A nanobody for the leucine at the end of an acidic helix

One leucine gives this site its character. It follows directly after three glutamates, so a greasy side chain sits at the end of a strongly acidic stretch. The protein is a LysR family transcriptional regulator from Bacillota, or perhaps one domain of it, and proteins of this family typically bind DNA through a domain near their start.

The target sequence: MEWQQLEYFRVVARLEHFGQAAKELAIPQPALSRSISKLEEELGVPLFDRMGRSVYLNSFGRVFLERVEKGQSFA

The binder was a nanobody, and both chains were numbered sequentially from their first residue. The starting design: QVQLVESGGGVVQAGGSLRLSCAASGSSISRSLMAWYRQAPGNVRRLVAAIGSLDFLINYEDSVRGRFTISRDNAENTVSLQMNSLKPEDTAIYYCNVGKYSYRYGRYTESWGQGTQVTVSS

That leucine is the target's Leu43, and the glutamates are Glu40, Glu41 and Glu42. Past them come Gly44, Val45 and Pro46 in a loop, and a second surface carries Phe60, Val63, Phe64 and Arg67. In the starting design, CDR2 did most of the work. The binder's Ser53, Leu54 and Leu57 all met Leu43, while its Phe56 lay over Val63, Phe64, Arg67 and Phe74. From CDR3, Tyr101 covered Glu40, Gly44, Val45 and Pro46. All of this, structures and changes in binding alike, was computed and never measured.

The first design carried E110Q. Glu110 sat in the binder's CDR3 and had no steady contact with the target. For the binder carrying this replacement, the association with the target was predicted to be on par with the working design, which therefore stayed as it was. Gln110 made no steady contact either. Tyr101 lost its packing on Gly44 and Val45, at no predicted cost. The swap removed a negative charge at nearly constant size, and with no partner nearby, little change seems reasonable.

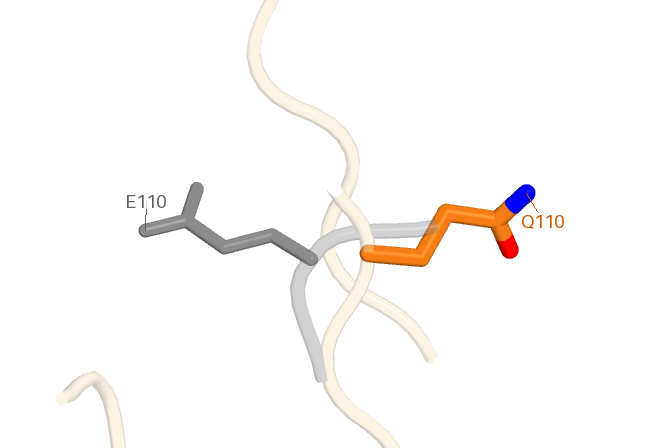
Close-up of E110Q, with the old side chain in gray and the new one in orange; no target residue is close enough to be drawn. Here and below, any dashes link polar atoms that lie close in one sampled model; only those that persist from model to model count as bonds in the text.

Next came R31F + F56Y + S102R + Y103A. Arg31, in CDR1, only grazed the target's Glu42, and Ser102, in CDR3, only grazed Glu41. Phe56 packed against Val63, Phe64, Arg67 and Phe74. Tyr103 lay on Ser37, and its backbone hydrogen-bonded to Glu41. With these four in the binder, it was likely a better binder than the working design, by prediction, and all four were carried forward. Phe31 now brushed Glu42 and Gly44. Tyr56 kept its contacts except Phe74, and Ala103 kept the backbone hydrogen bond but lost Ser37. Arg102 still only grazed Glu41, where its positive charge may have helped, but the four came together and none can take the credit.

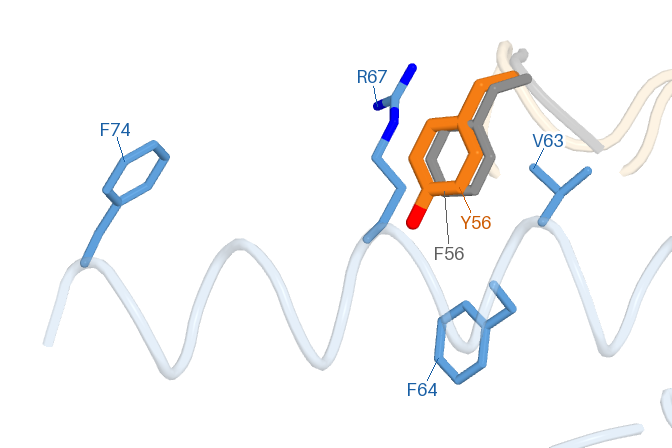
Close-up of F56Y, with the target's Val63, Phe64, Arg67 and Phe74.

On that working design, the next set was F31H + G52V + L57F + R102N. Phe31 and Arg102 were the light contacts just described. Gly52, in CDR2, skimmed Leu43 and Val45, and Leu57 packed on Leu43 and Phe60. The predicted annotation for this set was strongly affinity-reducing, and the working design was kept. The model could not place this binder on the target with any confidence, so there were no new contacts to read. Valine and phenylalanine are both bulkier than what they replaced, and crowding around Leu43 is one possible reason.

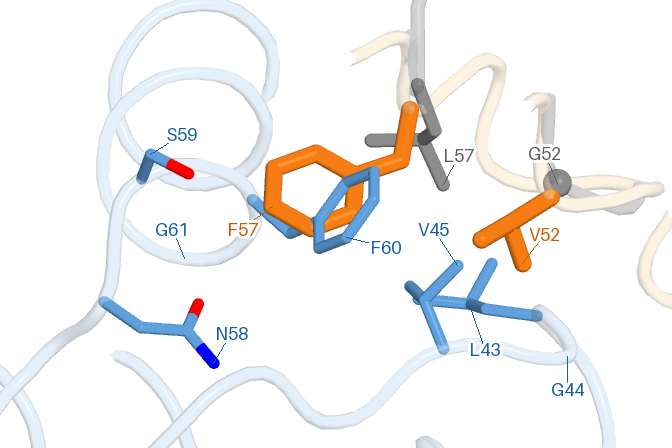
Close-up of L57F and G52V, the variant laid onto the earlier design's pose, with target residues including Leu43, Val45 and Phe60.

Then S53T + L54Y + Y56K + Y101V. Ser53 was the busiest residue in CDR2: its side chain hydrogen-bonded to the backbone of Glu42 and Leu43, its own backbone paired with that of Leu43, and it packed on Leu43 too. Leu54 touched Leu43 and Phe64, Tyr56 covered Val63, Phe64 and Arg67, and Tyr101 spanned Glu40, Gly44, Val45 and Pro46. Checked in silico, the combination looked like a serious downgrade for predicted binding, and it was dropped. Again the predicted placement was too uncertain to interpret. Lys56 would have put a positive charge near the target's own Arg67, which may have hurt, though any of the four could have contributed.

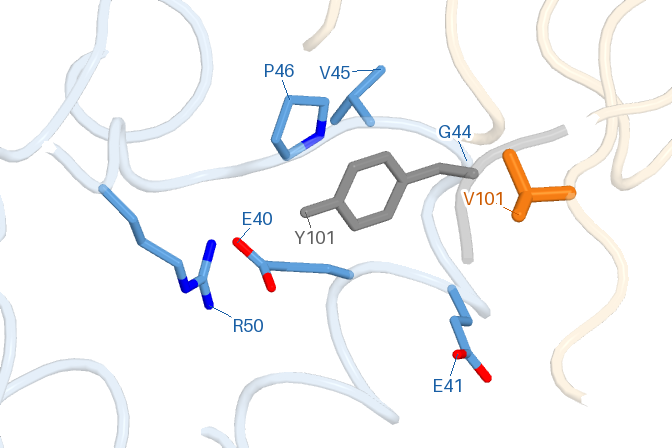
Close-up of Y101V, the variant laid onto the earlier design's pose, with target residues including Glu40, Val45 and Pro46.

The following design paired G52I + Y56A. Gly52 still skimmed Leu43 and Val45, and Tyr56 still lay across Val63, Phe64 and Arg67. Following these replacements, the complex with the target was predicted to be much less stable, so neither was kept. No dependable arrangement of the two proteins emerged. Alanine has no ring to cover the surface Tyr56 had covered, a likely loss, although the bulk of Ile52 arrived at the same time.

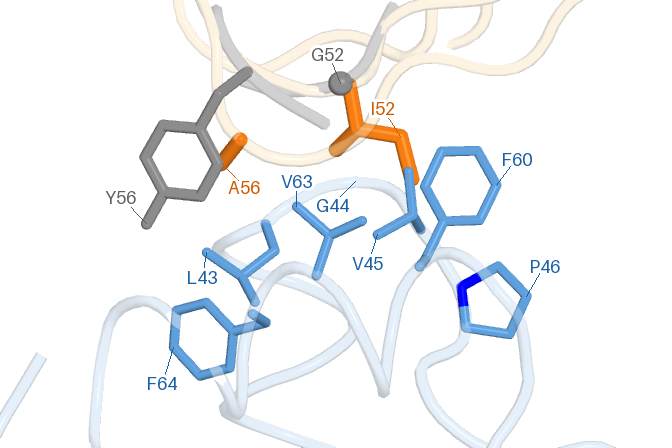
Close-up of Y56A and G52I, the variant laid onto the earlier design's pose, with target residues including Leu43, Val45, Val63 and Phe64.

Next, Y56F + I58L + R102S + A103Y, which put back the starting residues at 56, 102 and 103. Tyr56 had its usual three partners, Ile58 in CDR2 barely reached Phe60, Arg102 grazed Glu41, and Ala103 held its backbone hydrogen bond to Glu41. Predicted affinity went down, and the working design stood. This time the contacts could be read. Phe56 regained Phe74, Phe31 packed on Glu42, and Tyr103 packed on Ser37 and Arg50 and hydrogen-bonded to Arg50. Leu58 and Ser102 made the same faint touches as before. Meanwhile Leu54 lost Phe64, and Tyr101 lost Glu40 and Gly44. The new contacts may have come at the expense of those older ones.

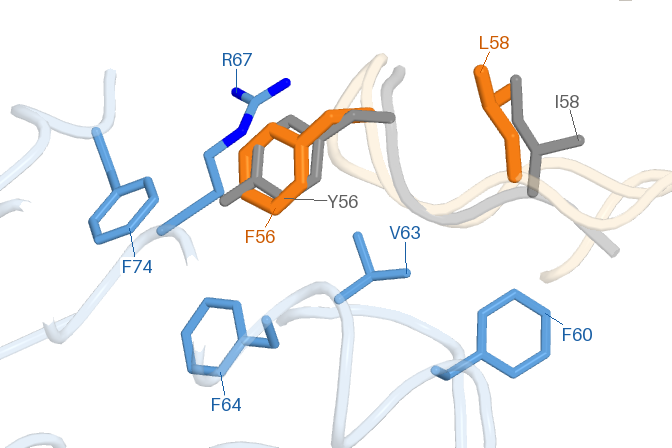
Close-up of Y56F and I58L, with the target's Phe60, Val63, Phe64, Arg67 and Phe74.

L57Y + I58V followed. Leu57 packed on Leu43 and Phe60, and its neighbor Ile58 just reached Phe60. For the binder carrying this pair, the association with the target was predicted to be strongly disfavored relative to the working design, which did not change. The interface could not be modelled reliably. Tyrosine is larger than leucine and carries a polar hydroxyl, so it may have suited this greasy spot poorly; the valine was the milder change, but it was not tested alone.

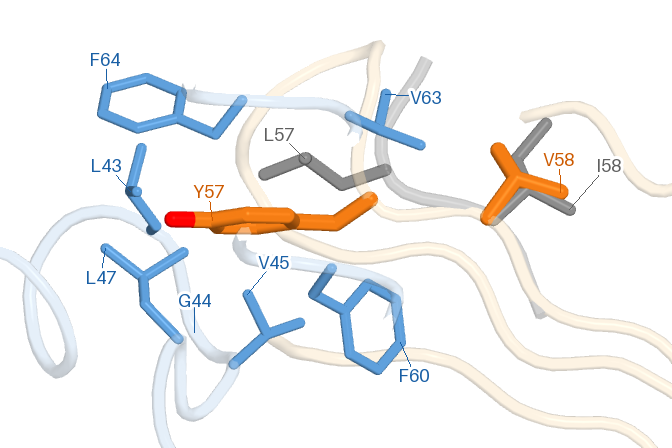
Close-up of L57Y and I58V, the variant laid onto the earlier design's pose, with target residues including Leu43, Phe60 and Val63.

Then S53A + L54W, at the heart of CDR2. Ser53 still had its hydrogen bonds to Glu42 and Leu43, and Leu54 its packing on Leu43 and Phe64. With both in the binder, it was likely a far poorer binder than the working design, on the prediction, and both were set aside. The model did not settle on a believable complex. Alanine cannot make the side-chain hydrogen bonds that serine made, which is a plausible part of the loss, with the much larger tryptophan as the other suspect.

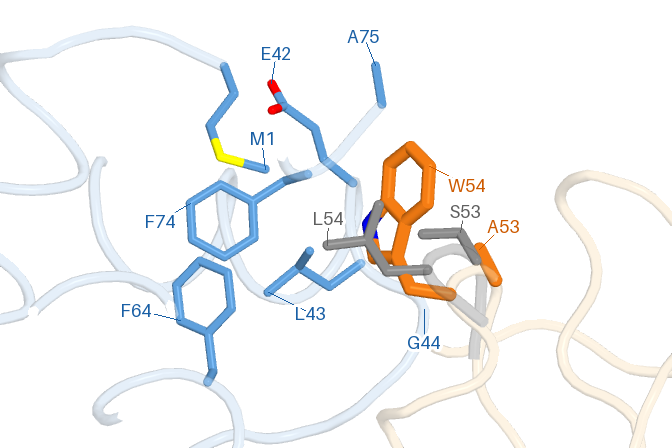
Close-up of L54W and S53A, with target residues including Glu42, Leu43 and Phe64.

G52A came by itself. Gly52, as before, only skimmed Leu43 and Val45. The predicted annotation was affinity-enhancing, and Ala52 was carried forward. It now packed on Val45. Around it, Phe31 packed on Glu42, Leu33 of CDR1 on Val45, and Leu57 added Val63. The likely reason is simple: alanine adds a small nonpolar group next to a nonpolar target residue. Here the replacement was alone, so the predicted gain belongs to it.

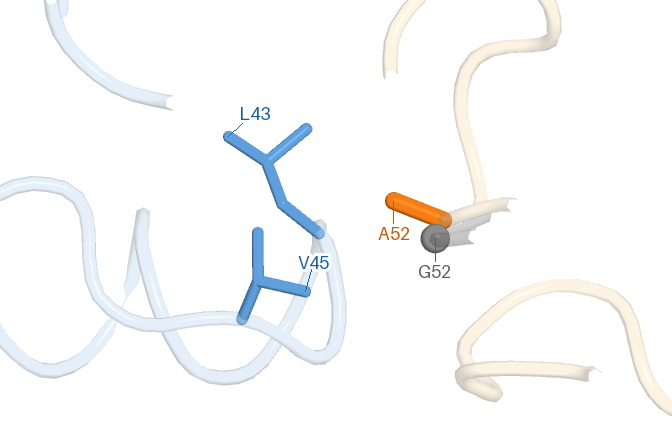
Close-up of G52A, with the target's Leu43 and Val45.

Y108R was also a single replacement. Tyr108, in CDR3, had no steady contact with the target. Checked in silico, it looked like a downgrade in predicted binding, and tyrosine stayed. Arg108 had no steady contact either, so the contacts do not explain the result.

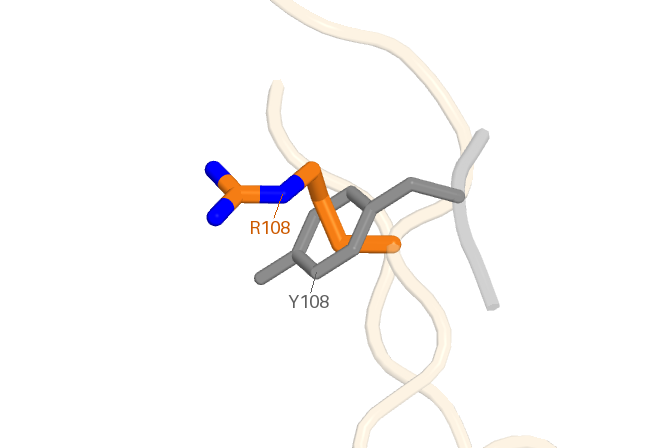
Close-up of Y108R; no target residue is close enough to be drawn.

Next were D55S + N59I, both in CDR2. Asp55 brushed the target's Ala75, and Asn59 brushed Phe60. Following this pair, the complex with the target was predicted to be far less stable, and the working design was left alone. There was no trustworthy pose to examine. Such light contacts do not account for so large a drop, and the two replacements cannot be told apart.

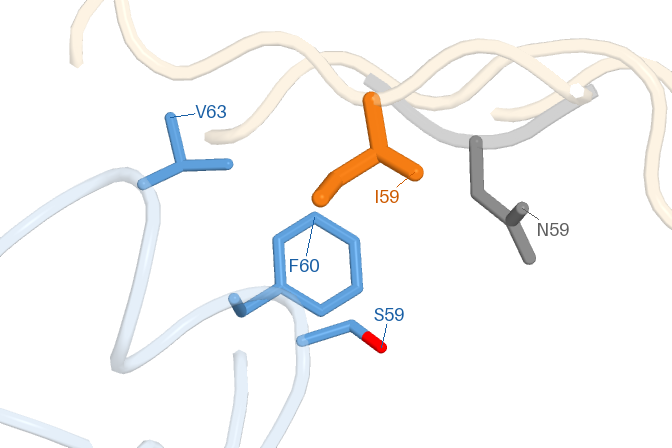
Close-up of N59I, with the target's Ser59, Phe60 and Val63.

Then F31G + S53I + L54V + Y56L. Phe31 now packed on Glu42. Ser53 and Leu54 held their places on Leu43, with Leu54 also on Phe64. Tyr56 packed on Val63, Phe64, Arg67 and Ser73, and its side chain hydrogen-bonded to the backbone of Ser73. Predicted affinity went down sharply, and none of the four was kept. The placement was again too doubtful for reading contacts. Isoleucine and leucine cannot make the side-chain hydrogen bonds that Ser53 and Tyr56 made, which may be much of the story.

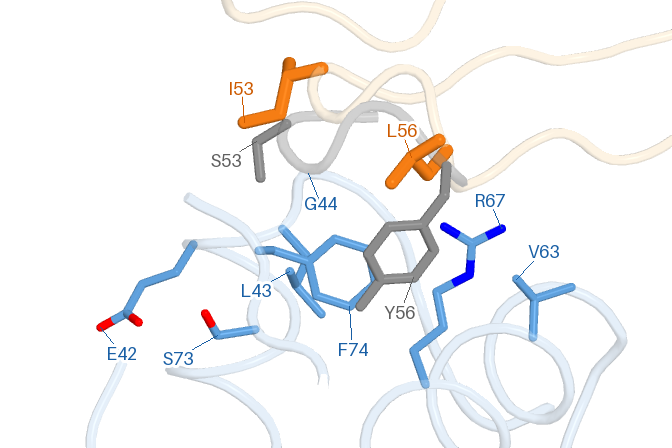
Close-up of Y56L and S53I, with target residues including Glu42, Leu43, Val63 and Ser73.

L33G + R107H moved to the edges of the site. Leu33 packed on Val45, and Arg107, in CDR3, on Pro46. For the binder carrying them, the association with the target was predicted to be disfavored relative to the working design, which was retained. Gly33 gained a backbone-to-backbone hydrogen bond with Gly44, and His107 still packed on Pro46. But Phe31 lost Glu42, and Leu54 and Tyr56 both lost Phe64. Glycine has no side chain with which to cover Val45, and the new hydrogen bond apparently did not make up for it.

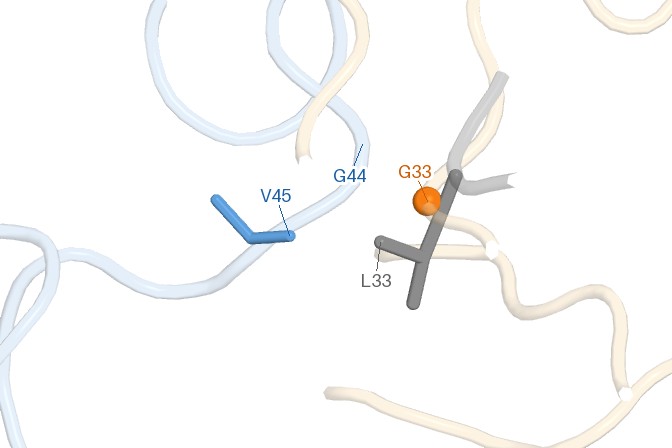
Close-up of L33G, with the target's Gly44 and Val45.

The next design held F31G + A52S + S53Q + L54G. Phe31 packed on Glu42, Ala52 on Val45, Ser53 held Glu42 and Leu43, and Leu54 lay on Leu43 and Phe64. With these in the binder, it was likely a far poorer binder than the working design, as predicted, and the set was discarded. No firm pose came out. Gly54 would leave nothing to pack on Leu43 and Phe64, one probable cause among four changes.

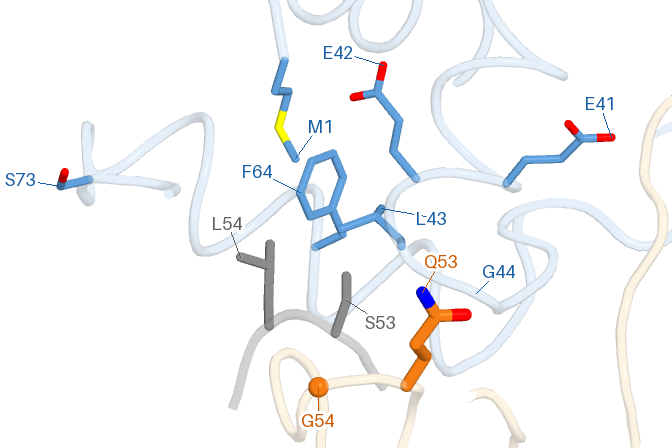
Close-up of S53Q and L54G, with target residues including Glu42, Leu43 and Phe64.

Charge was prominent in S53D + N59K + Y101K + A103R. Ser53 was in its usual place, Asn59 brushed Phe60, Tyr101 covered Glu40, Glu41, Gly44, Val45 and Pro46, and Ala103 kept its backbone hydrogen bond to Glu41. The predicted annotation was strongly affinity-reducing, so the working design carried on unchanged. The two chains could not be docked convincingly. Asp53 would bring a negative charge close to Glu42, and repulsion there is a fair guess. Three added positive charges, on an acidic site, did not rescue the prediction.

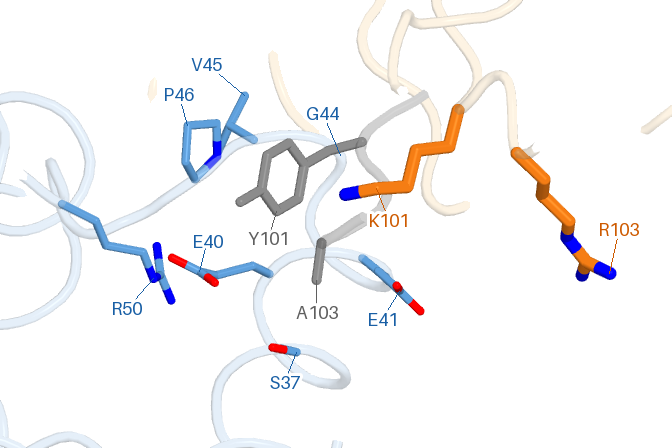
Close-up of Y101K and A103R, the variant laid onto the earlier design's pose, with target residues including Glu40, Glu41, Val45 and Pro46.

I58N + E110Q came next. Ile58 barely reached Phe60, and Glu110 still had no steady contact. Checked in silico, the pair looked like an upgrade in predicted binding, and both were carried forward. At the two positions themselves nothing much changed: Asn58 still only reached the edge of Phe60, and Gln110 touched nothing steadily. The gains were elsewhere. Ala103 now packed on Ser37 and Glu41, and the side chain of Tyr108 hydrogen-bonded to the backbone of Gly44. E110Q alone had been predicted neutral on the starting design, which points toward I58N without proving it, and the contacts do not show how either swap would bring those gains.

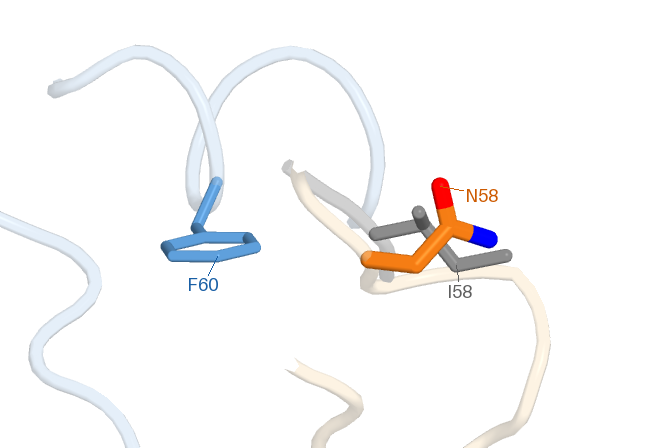
Close-up of I58N, with the target's Phe60.

Then Y56L + L57H + Y101M + Y108P. Tyr56 packed on Val63, Phe64 and Arg67 and hydrogen-bonded to the backbone of Ser73. Leu57 packed on Leu43, Phe60, Val63 and Phe64, Tyr101 on Glu40, Gly44, Val45 and Pro46, and Tyr108 had its hydrogen bond to Gly44. Following these replacements, the complex with the target was predicted to be much less stable, and all four were rejected. No confident interface was left to inspect. Neither Leu56 nor Pro108 has a side chain that can hydrogen-bond, so two such links would probably be lost, with the other two changes adding their own uncertainty.

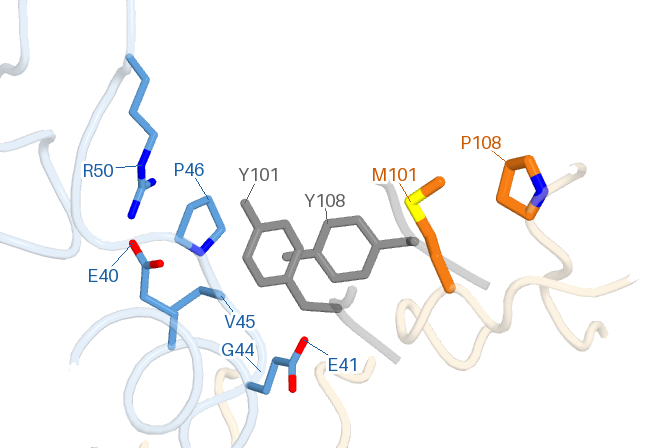
Close-up of Y101M and Y108P, the variant laid onto the earlier design's pose, with target residues including Glu40, Gly44, Val45 and Pro46.

That was the last trial, so the best design overall was the one carrying I58N + E110Q on top of the earlier gains. Against the start it held R31F, G52A, F56Y, I58N, S102R, Y103A and E110Q. It was predicted to bind far better than the starting design, though the modelled interface earned only moderate confidence. Its sequence: QVQLVESGGGVVQAGGSLRLSCAASGSSISFSLMAWYRQAPGNVRRLVAAIASLDYLNNYEDSVRGRFTISRDNAENTVSLQMNSLKPEDTAIYYCNVGKYRARYGRYTQSWGQGTQVTVSS

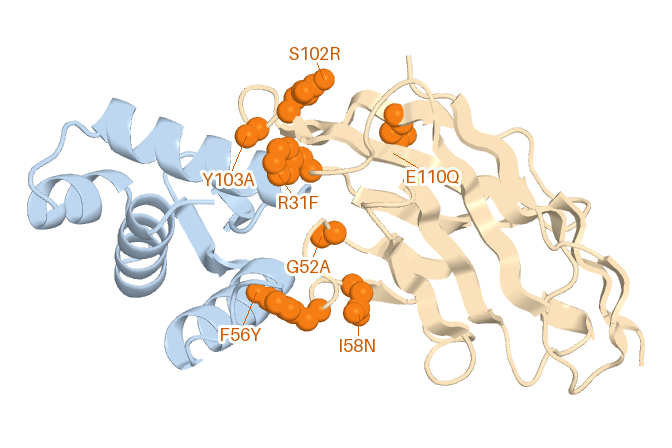
The whole final complex, with the target in pale blue, the binder in pale orange, and the side chains that differ from the start as orange spheres.

So what did the predictions favor for this target? First, a compact CDR2 against Leu43. Position 52 favored alanine, small and nonpolar; valine, isoleucine and serine appeared only in sets that fared far worse. Position 53 favored serine, small and able to hydrogen-bond to the backbone of Glu42 and Leu43. Even threonine, which keeps the hydroxyl, sat in a failing set. Positions 54 and 57 favored leucine, and every larger, smaller or more polar substitute there came in a set predicted to be far worse.

Second, tyrosines around the rim. Tyr56 covered Val63, Phe64 and Arg67 and reached the backbone of Ser73. Lysine, alanine and leucine there all came in sets that fell far, and phenylalanine in one that fell less. Tyr101 covered the stretch from Glu40 to Pro46, and valine, lysine and methionine never appeared there in a winning set. Tyr108 was predicted to matter even before it showed a contact, since arginine alone made things worse.

Third, modest support at the edges: phenylalanine at 31, leucine at 33, arginine at 102, alanine at 103 and asparagine at 58. These rest on sets of changes, so hold them more loosely. Position 110 looked tolerant. What the predictions warned against was bulk at 52, lost hydrogen bonding at 53, and a missing side chain at 33 or 54; a negative charge beside the glutamates is best avoided too, though that rests on a single mixed set.